# A minibinder against a C-type lysozyme inhibitor domain

The target is a C-type lysozyme inhibitor domain-containing protein from Phyllobacteriaceae.

Target sequence: MTVVASATTVAIKLPGKEKPQTTKATYTCPGRKMTVTYINTSANQFAVLDLGKTTVVTVSVISGSGARYVGQQYEWWTKGKEATFTDLMQNPQKPVTCTEAK

Starting design: MSEEKILELIKKGNYKEAAKEVKKEYGLKKIKRVWATALENVKALQVKSGGEIYVFVKRQKKVKQEFHRELDVSDINQ

Folding the sequences together gives this model.
């Protein structure tokens, strides 16, 4: 499974002719809104985080609760409308709480 | 086909070699950042170059040694 993403475009190369399911959600985080694009395939789930200056692609990993995504130095975790954003290099023990907007 | 070689290197944990193969395969001039991940049921490589992000994912049984860190790109850019 390969994902190629740019500042404005995310391209996924899948085996066969599978088309991914893509949904977007906006979250209210301290001091900002963050748009997350969820890309789901039969084998993988991705969360593309729009951090403003940079775009981060995260991939799901098994989690005991909620949905856990990891990419670059970041972790994105969601459960219902609640989410956390964690900078694993700077503040691994201080998740930032975000809430999905309507 | 060329993705298969990259994924096999990732499966074996040869992340630096996998990143070199990505650079070669996609004709990338300069690798800016590389992250290697082995967490739970996933081994993955993320390569940032020229404003693009290339992500390769190999799902597997739970990894024995968890690993998630940025790799030094100096060797990869030689």
């Amino acid at each position: 499974m390969t994902v190629v993403a740019s500042a404005t475009t995310v391209a996924i190369k899948l085996p066969g002719k599978e088309k991914p399911q893509t949904t977007k959600a906006t979250y209210t985080c301290p001091g900002r809104k963050m748009t997350v694009t969820y890309i789901n395939t039969s084998a993988n789930q991705f969360a593309v985080l729009d951090l403003g200056k940079t775009t981060v692609v995260t991939v799901s990993v098994i989690s005991g609760s909620g949905a856990r995504y990891v990419g670059q130095q970041y972790e994105w975790w969601t459960k219902g409308k609640e989410a956390t954003f964690t900078d694993l290099m700077q503040n691994p023990q201080k998740p930032v709480t975000c809430t999905e907007a309507k | 086909m060329s993705e298969e070689k990259i994924l096999e290197l990732i499966k074996k944990g040869n992340y630096k070699e996998a990143a070199k193969e990505v650079k070669k395969e996609y004709g990338l001039k300069k690798i800016k950042r590389v992250w290697a991940t082995a967490l739970e049921n996933v081994k993955a490589l993320q390569v940032k170059s020229g404003g693009e992000i290339y992500v390769f994912v190999k799902r597997q049984k739970k990894v024995k040694q968890e690993f998630h860190r940025e790799l030094d790109v100096s060797d990869i850019n030689q």

In the starting design, strand 3 of the 78-residue binder pairs with the target's N-terminus through backbone hydrogen bonds to Met1, Val3 and Ala5. The binder's Val55 and Val57 rest on a largely nonpolar patch that includes target Phe46, Val57 and Val59. Strands 1 and 2 and their connecting loop cover target Val61, Ile62, Val70 and Gln72.

All structures and binding outcomes here come from computation, not measurement. Each variant carries a mutation in the binder and is compared with its parent, the best design up to that point.

## Val57Ile

Val57, in strand 3, touches target Asn44, Phe46 and Val59 and bonds to Met1 through its backbone. Isoleucine is predicted to weaken binding. It keeps the other contacts but loses Asn44, suggesting that the extra carbon disturbs a close fit.

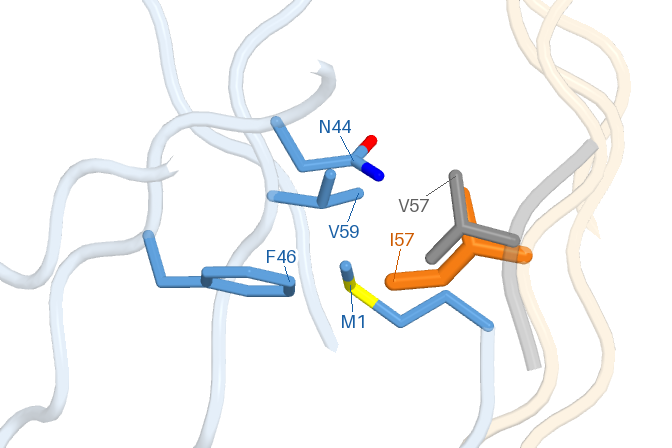
Val57Ile beside target Met1, Asn44, Phe46 and Val59, with the old side chain gray, the new one orange and target residues blue. The close-ups each come from a single predicted structure, whose polar contacts are dashed; a bond that most other predictions lack is treated as absent in the text.

## Glu3Ile

Glu3, in helix 1, hydrogen-bonds to target Thr2. With isoleucine here, the design ranks far lower and has no reliable pose. A hydrocarbon side chain cannot make that bond, and it may also be poorly suited to the helix's charged start.

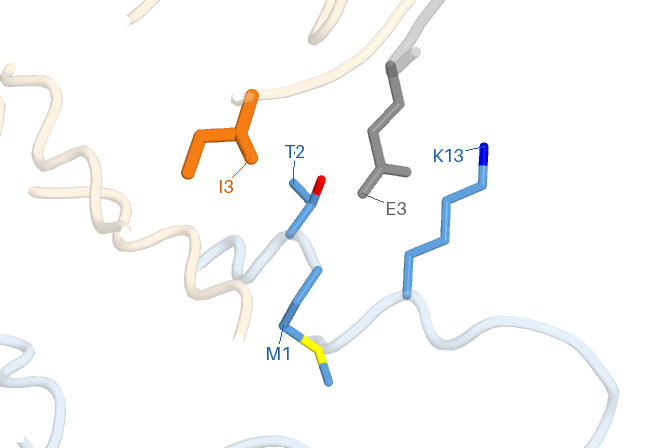
Glu3Ile laid onto the parent's pose, near target Met1, Thr2 and Lys13.

## Leu39Lys

Leu39, in strand 1, lies against target Val70. The predicted effect of lysine is strongly negative, and the binder's placement becomes uncertain. In this parent, a slender, flexible chain may be a poor substitute for leucine's nonpolar cover.

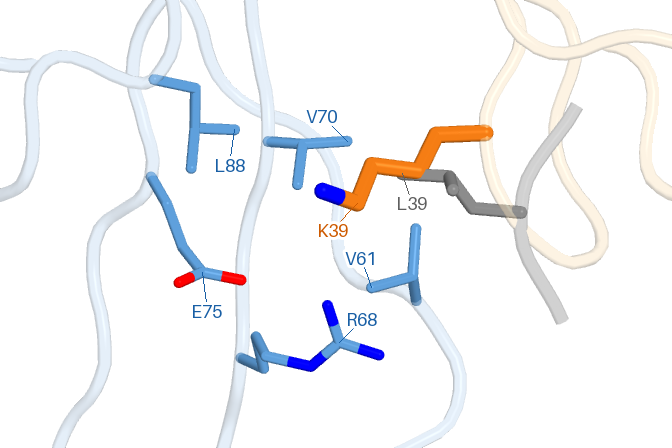
Leu39Lys with target Val61, Arg68, Val70, Glu75 and Leu88.

## Lys43Leu

Lys43, in strand 2, makes no lasting contact with the target. The leucine variant comes out ahead in the prediction and becomes the parent.

Leu43 has no steady partner either, but the pose shifts. Binder Thr37 gains a hydrogen bond to the backbone of target Gln72, and Gln46 settles against target Val57. Glu40 trades contact with target Ile62 for a salt bridge to Arg68, while His68 leaves target Val70. The benefit appears indirect, perhaps arising from a change in how strand 2 sits.

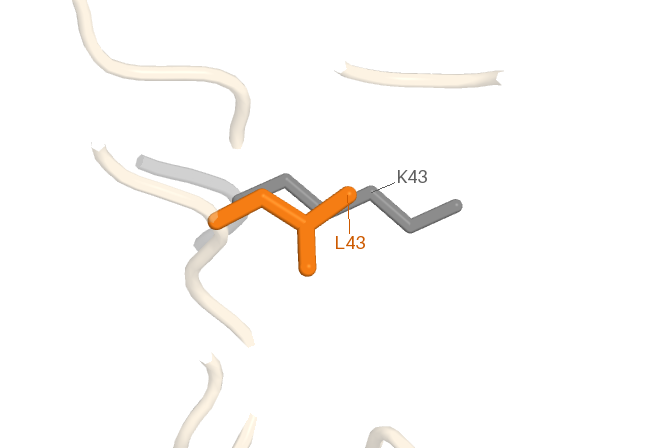
Lys43Leu, with no target residue close enough to be drawn.

## Leu39Arg

In the new parent, Leu39 still rests on target Val70. Arginine is predicted to strengthen binding and is carried forward. It keeps the Val70 contact and forms a salt bridge with target Glu75, despite the like charge of nearby Arg68.

Positive charge alone cannot explain this, given the lysine result. Arginine's longer reach and flat guanidinium group may suit the site, but the two mutations are made in different parents, so the shifted pose may also matter.

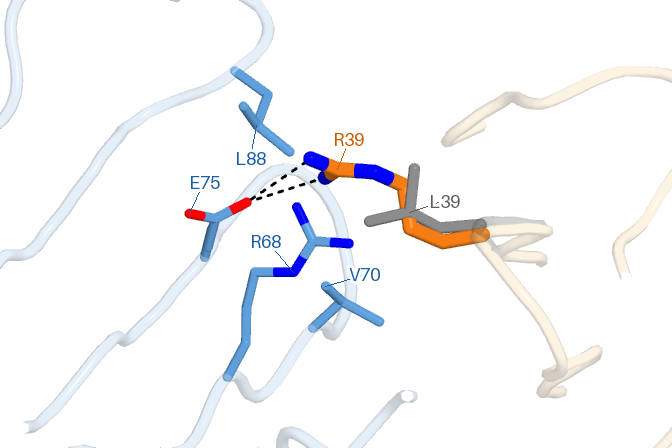
Leu39Arg with target Arg68, Val70, Glu75 and Leu88.

## Arg59Leu

Arg59, in strand 3, hydrogen-bonds to target Asn44 and the backbone of Ser60. The leucine variant is predicted to bind much worse, and no dependable complex emerges. Leucine has no side-chain donors, so it probably removes a polar anchor.

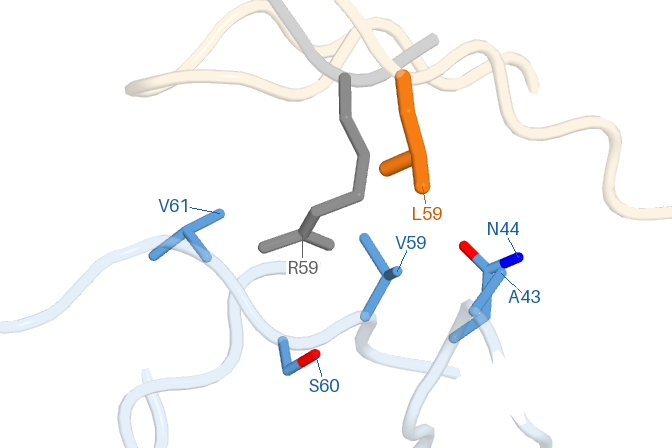
Arg59Leu with target Ala43, Asn44, Val59, Ser60 and Val61.

## Val57Ser

The parent's Val57 sits against target Asn44, Phe46 and Val59. Serine ranks far lower. It hydrogen-bonds to Asn44, but binder Arg59 loses its own bond to that residue, and the packing against Phe46 and Val59 disappears. A small hydroxyl group seems to be poor compensation for nonpolar contact.

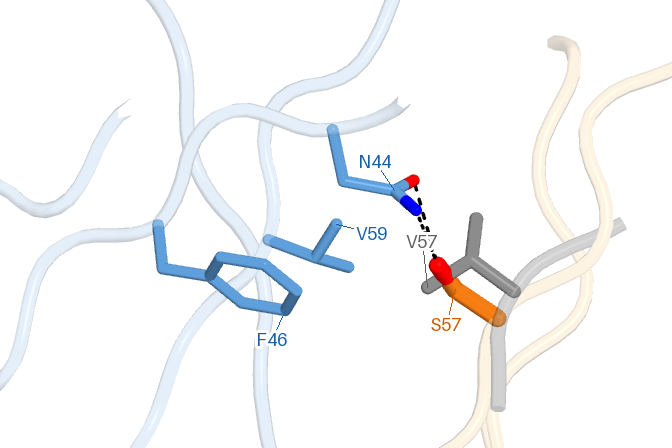
Val57Ser with target Asn44, Phe46 and Val59.

## Asn41Val

Asn41, in the loop between strands 1 and 2, touches target Ile62 and hydrogen-bonds to its backbone. Valine comes out far behind in the prediction, with no trustworthy pose. It lacks the amide needed for that bond, and its branched side chain may resist a turn that asparagine adopts easily.

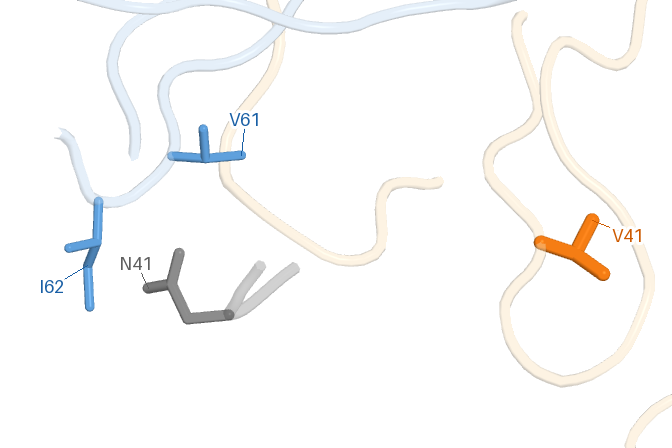
Asn41Val laid onto the parent's pose, beside target Val61 and Ile62.

## Val55Glu

By this stage, strand 3 pairs with a different stretch of the target. Its Val55 bonds to the backbone of target Lys13 and contacts target Leu14 and Val57. Glutamate is predicted to weaken binding greatly, leaving the binding mode unresolved. The likely cost is burying a carboxylate among nonpolar side chains.

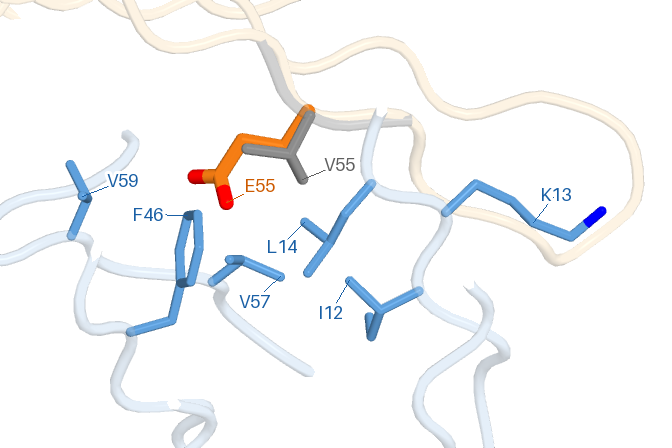
Val55Glu laid onto the parent's pose, among target Ile12, Lys13, Leu14, Phe46, Val57 and Val59.

## Phe56Gly

Phe56, in strand 3, lies against target Pro15. The predicted effect of glycine is negative. Gly56 only grazes target Met1, and binder Ile53 loses a backbone bond to target Ala11. Removing the ring sacrifices packing, and glycine's flexibility may loosen the strand.

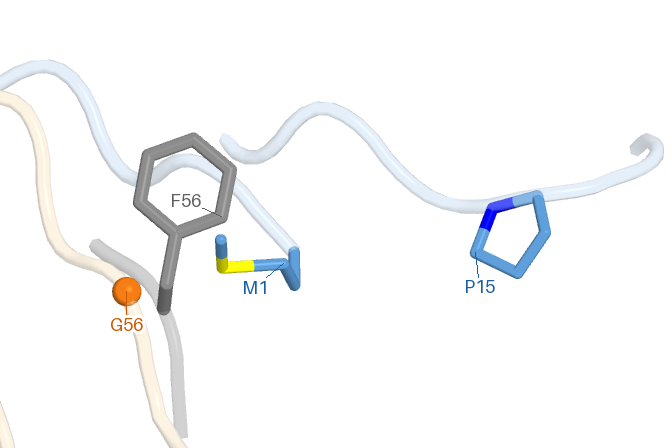
Phe56Gly with target Met1 and Pro15.

## Tyr26Phe

Tyr26, in helix 2, has no consistent target contact. Phenylalanine ranks about level with the parent and is not retained. It brushes target Lys13, and new backbone bonds appear elsewhere without net benefit. The hydroxyl group seems to contribute little.

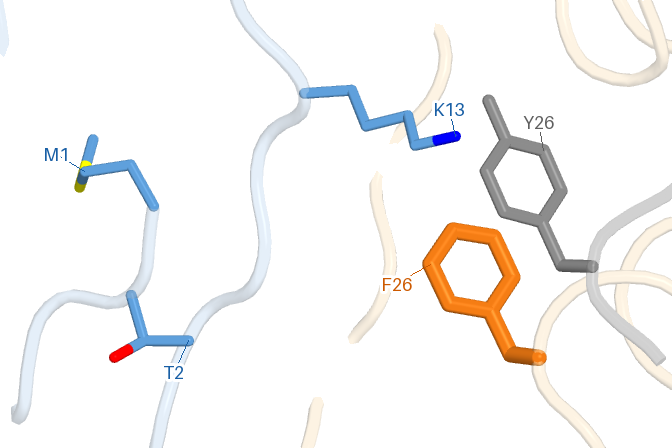
Tyr26Phe with target Met1, Thr2 and Lys13.

## Ala44Leu

Ala44, in strand 2, only just reaches target Val59. The leucine variant is predicted to bind better and becomes the parent. Leu44 packs against Val59, and binder Val55 gains contact with target Phe46. The larger side chain probably fills space that alanine leaves empty over the nonpolar patch.

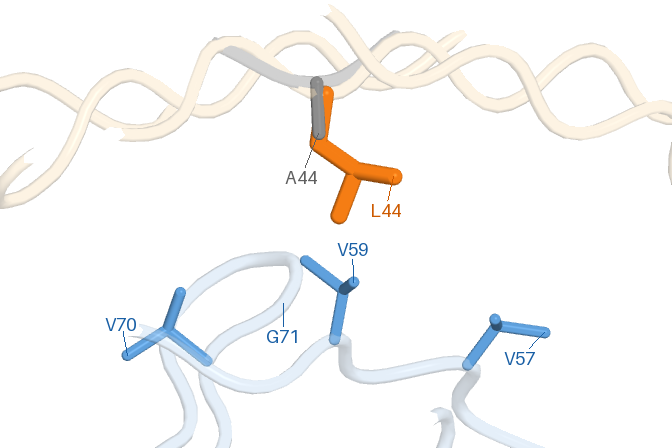
Ala44Leu with target Val57, Val59, Val70 and Gly71.

## Trp35Leu

Trp35, in strand 1, rests on target Gln72. Leucine comes out behind in the prediction. It still touches Gln72, but binder Asn41 loses its bond to the backbone of target Ile62. The broad indole ring may help seat this side of the binder, although the contacts do not show how.

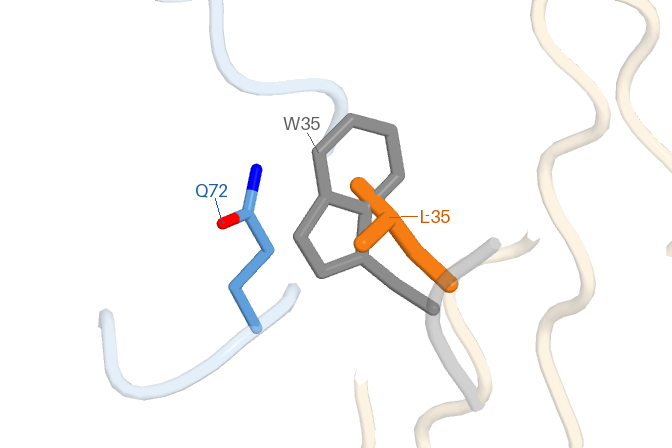
Trp35Leu with target Gln72.

## Asn41Val in the Leu44 parent

Asn41 still touches target Ile62 and bonds to its backbone. Valine again ranks far lower and yields no credible pose. The added packing from Leu44 apparently cannot make up for losing this asparagine.

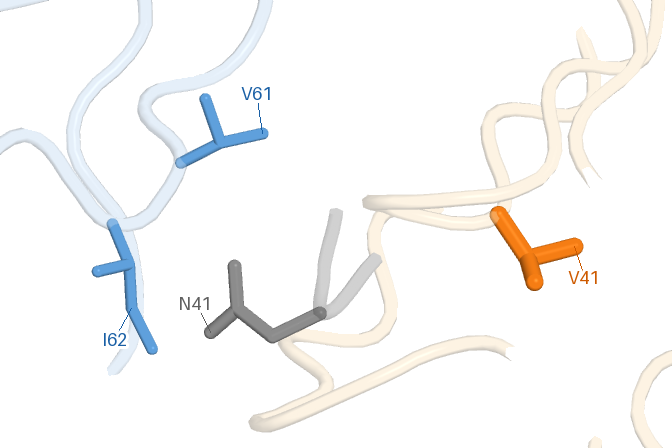
Asn41Val laid onto the parent's pose, next to target Val61 and Ile62.

## Val57Leu

Binder Val57 remains against target Asn44, Phe46 and Val59. The predicted effect of leucine is strongly negative. It keeps these partners and adds Met1, but binder Gly51 loses its backbone bond to target Ala11, and Glu52 loses its salt bridge to target Lys13.

The extra bulk may lever strand 3 out of position. Taken with isoleucine and serine, this suggests a site that needs both valine's size and its nonpolar character.

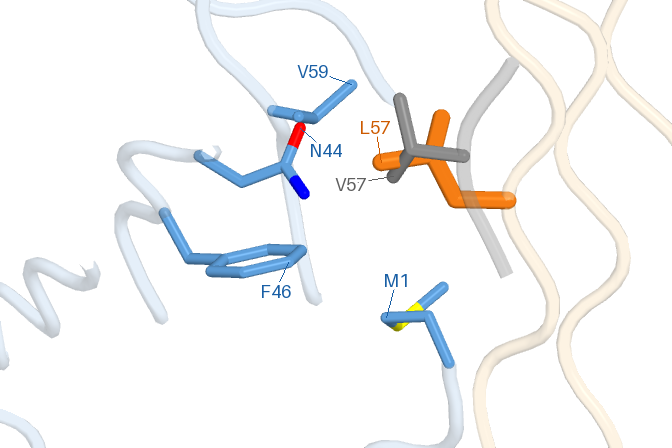
Val57Leu with target Met1, Asn44, Phe46 and Val59.

## Val42Leu

Val42, in strand 2, contacts target Val61. The leucine variant is predicted to bind far worse. It also reaches target Val59, but the backbone bonds from binder Asn41 to target Ile62 and from Gly51 to Ala11 are lost. A longer side chain probably crowds a space that is already filled.

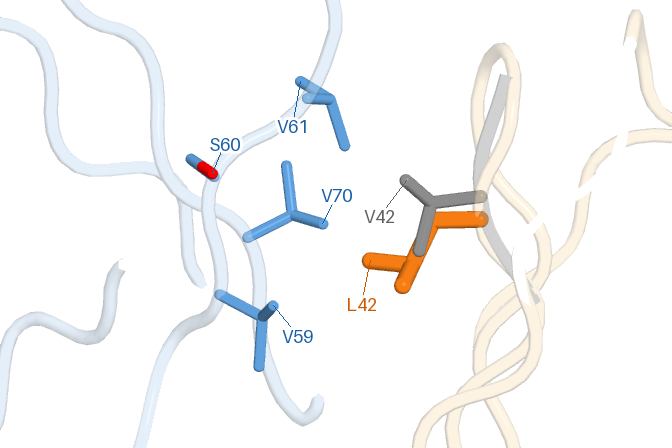
Val42Leu with target Val59, Ser60, Val61 and Val70.

## The resulting design

The best design combines Lys43Leu, Leu39Arg and Ala44Leu. It ranks far higher than the starting design, and its interface is predicted with confidence.

Final sequence: MSEEKILELIKKGNYKEAAKEVKKEYGLKKIKRVWATARENVLLLQVKSGGEIYVFVKRQKKVKQEFHRELDVSDINQ

Strand 3 now pairs with target Ala11 and Lys13 in place of the N-terminal residues. Binder Arg39 still covers target Val70, although its salt bridge to Glu75 is not seen in the final model.

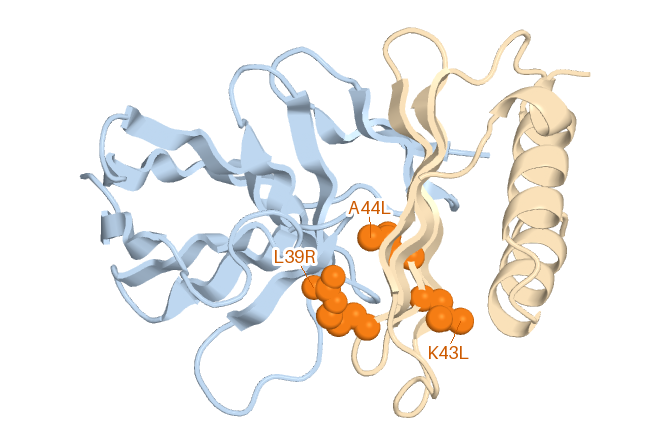
The final complex, with the target pale blue, the binder pale orange and side chains that differ from the start as orange spheres.

## What this target wants from a binder

The predictions favor a strand paired with target Ala11 and Lys13, beside closely fitted nonpolar side chains covering target Leu14, Phe46, Val57, Val59 and Val61. In the binder, that means valine at 42, 55 and 57, and leucine at 44, where there is room to grow. Aromatic rings are preferred at 35 and 56, against target Gln72 and Pro15.

Around this core, the predictions favor binder Asn41 bonding to the backbone of target Ile62, and Arg59 bonding to target Asn44 and Ser60. They also favor arginine over target Val70 at position 39, once Leu43 is present. Leu43 itself seems to help without steady contact.

The changes to avoid are charge at 55, a small polar residue at 57, added bulk at 42 or 57, and nonpolar replacements for Glu3, Asn41 or Arg59. Lysine at 39 also fares poorly, though it is tried only in the starting design. In these models, a new contact is of little use when it comes at the expense of neighboring hydrogen bonds and packing.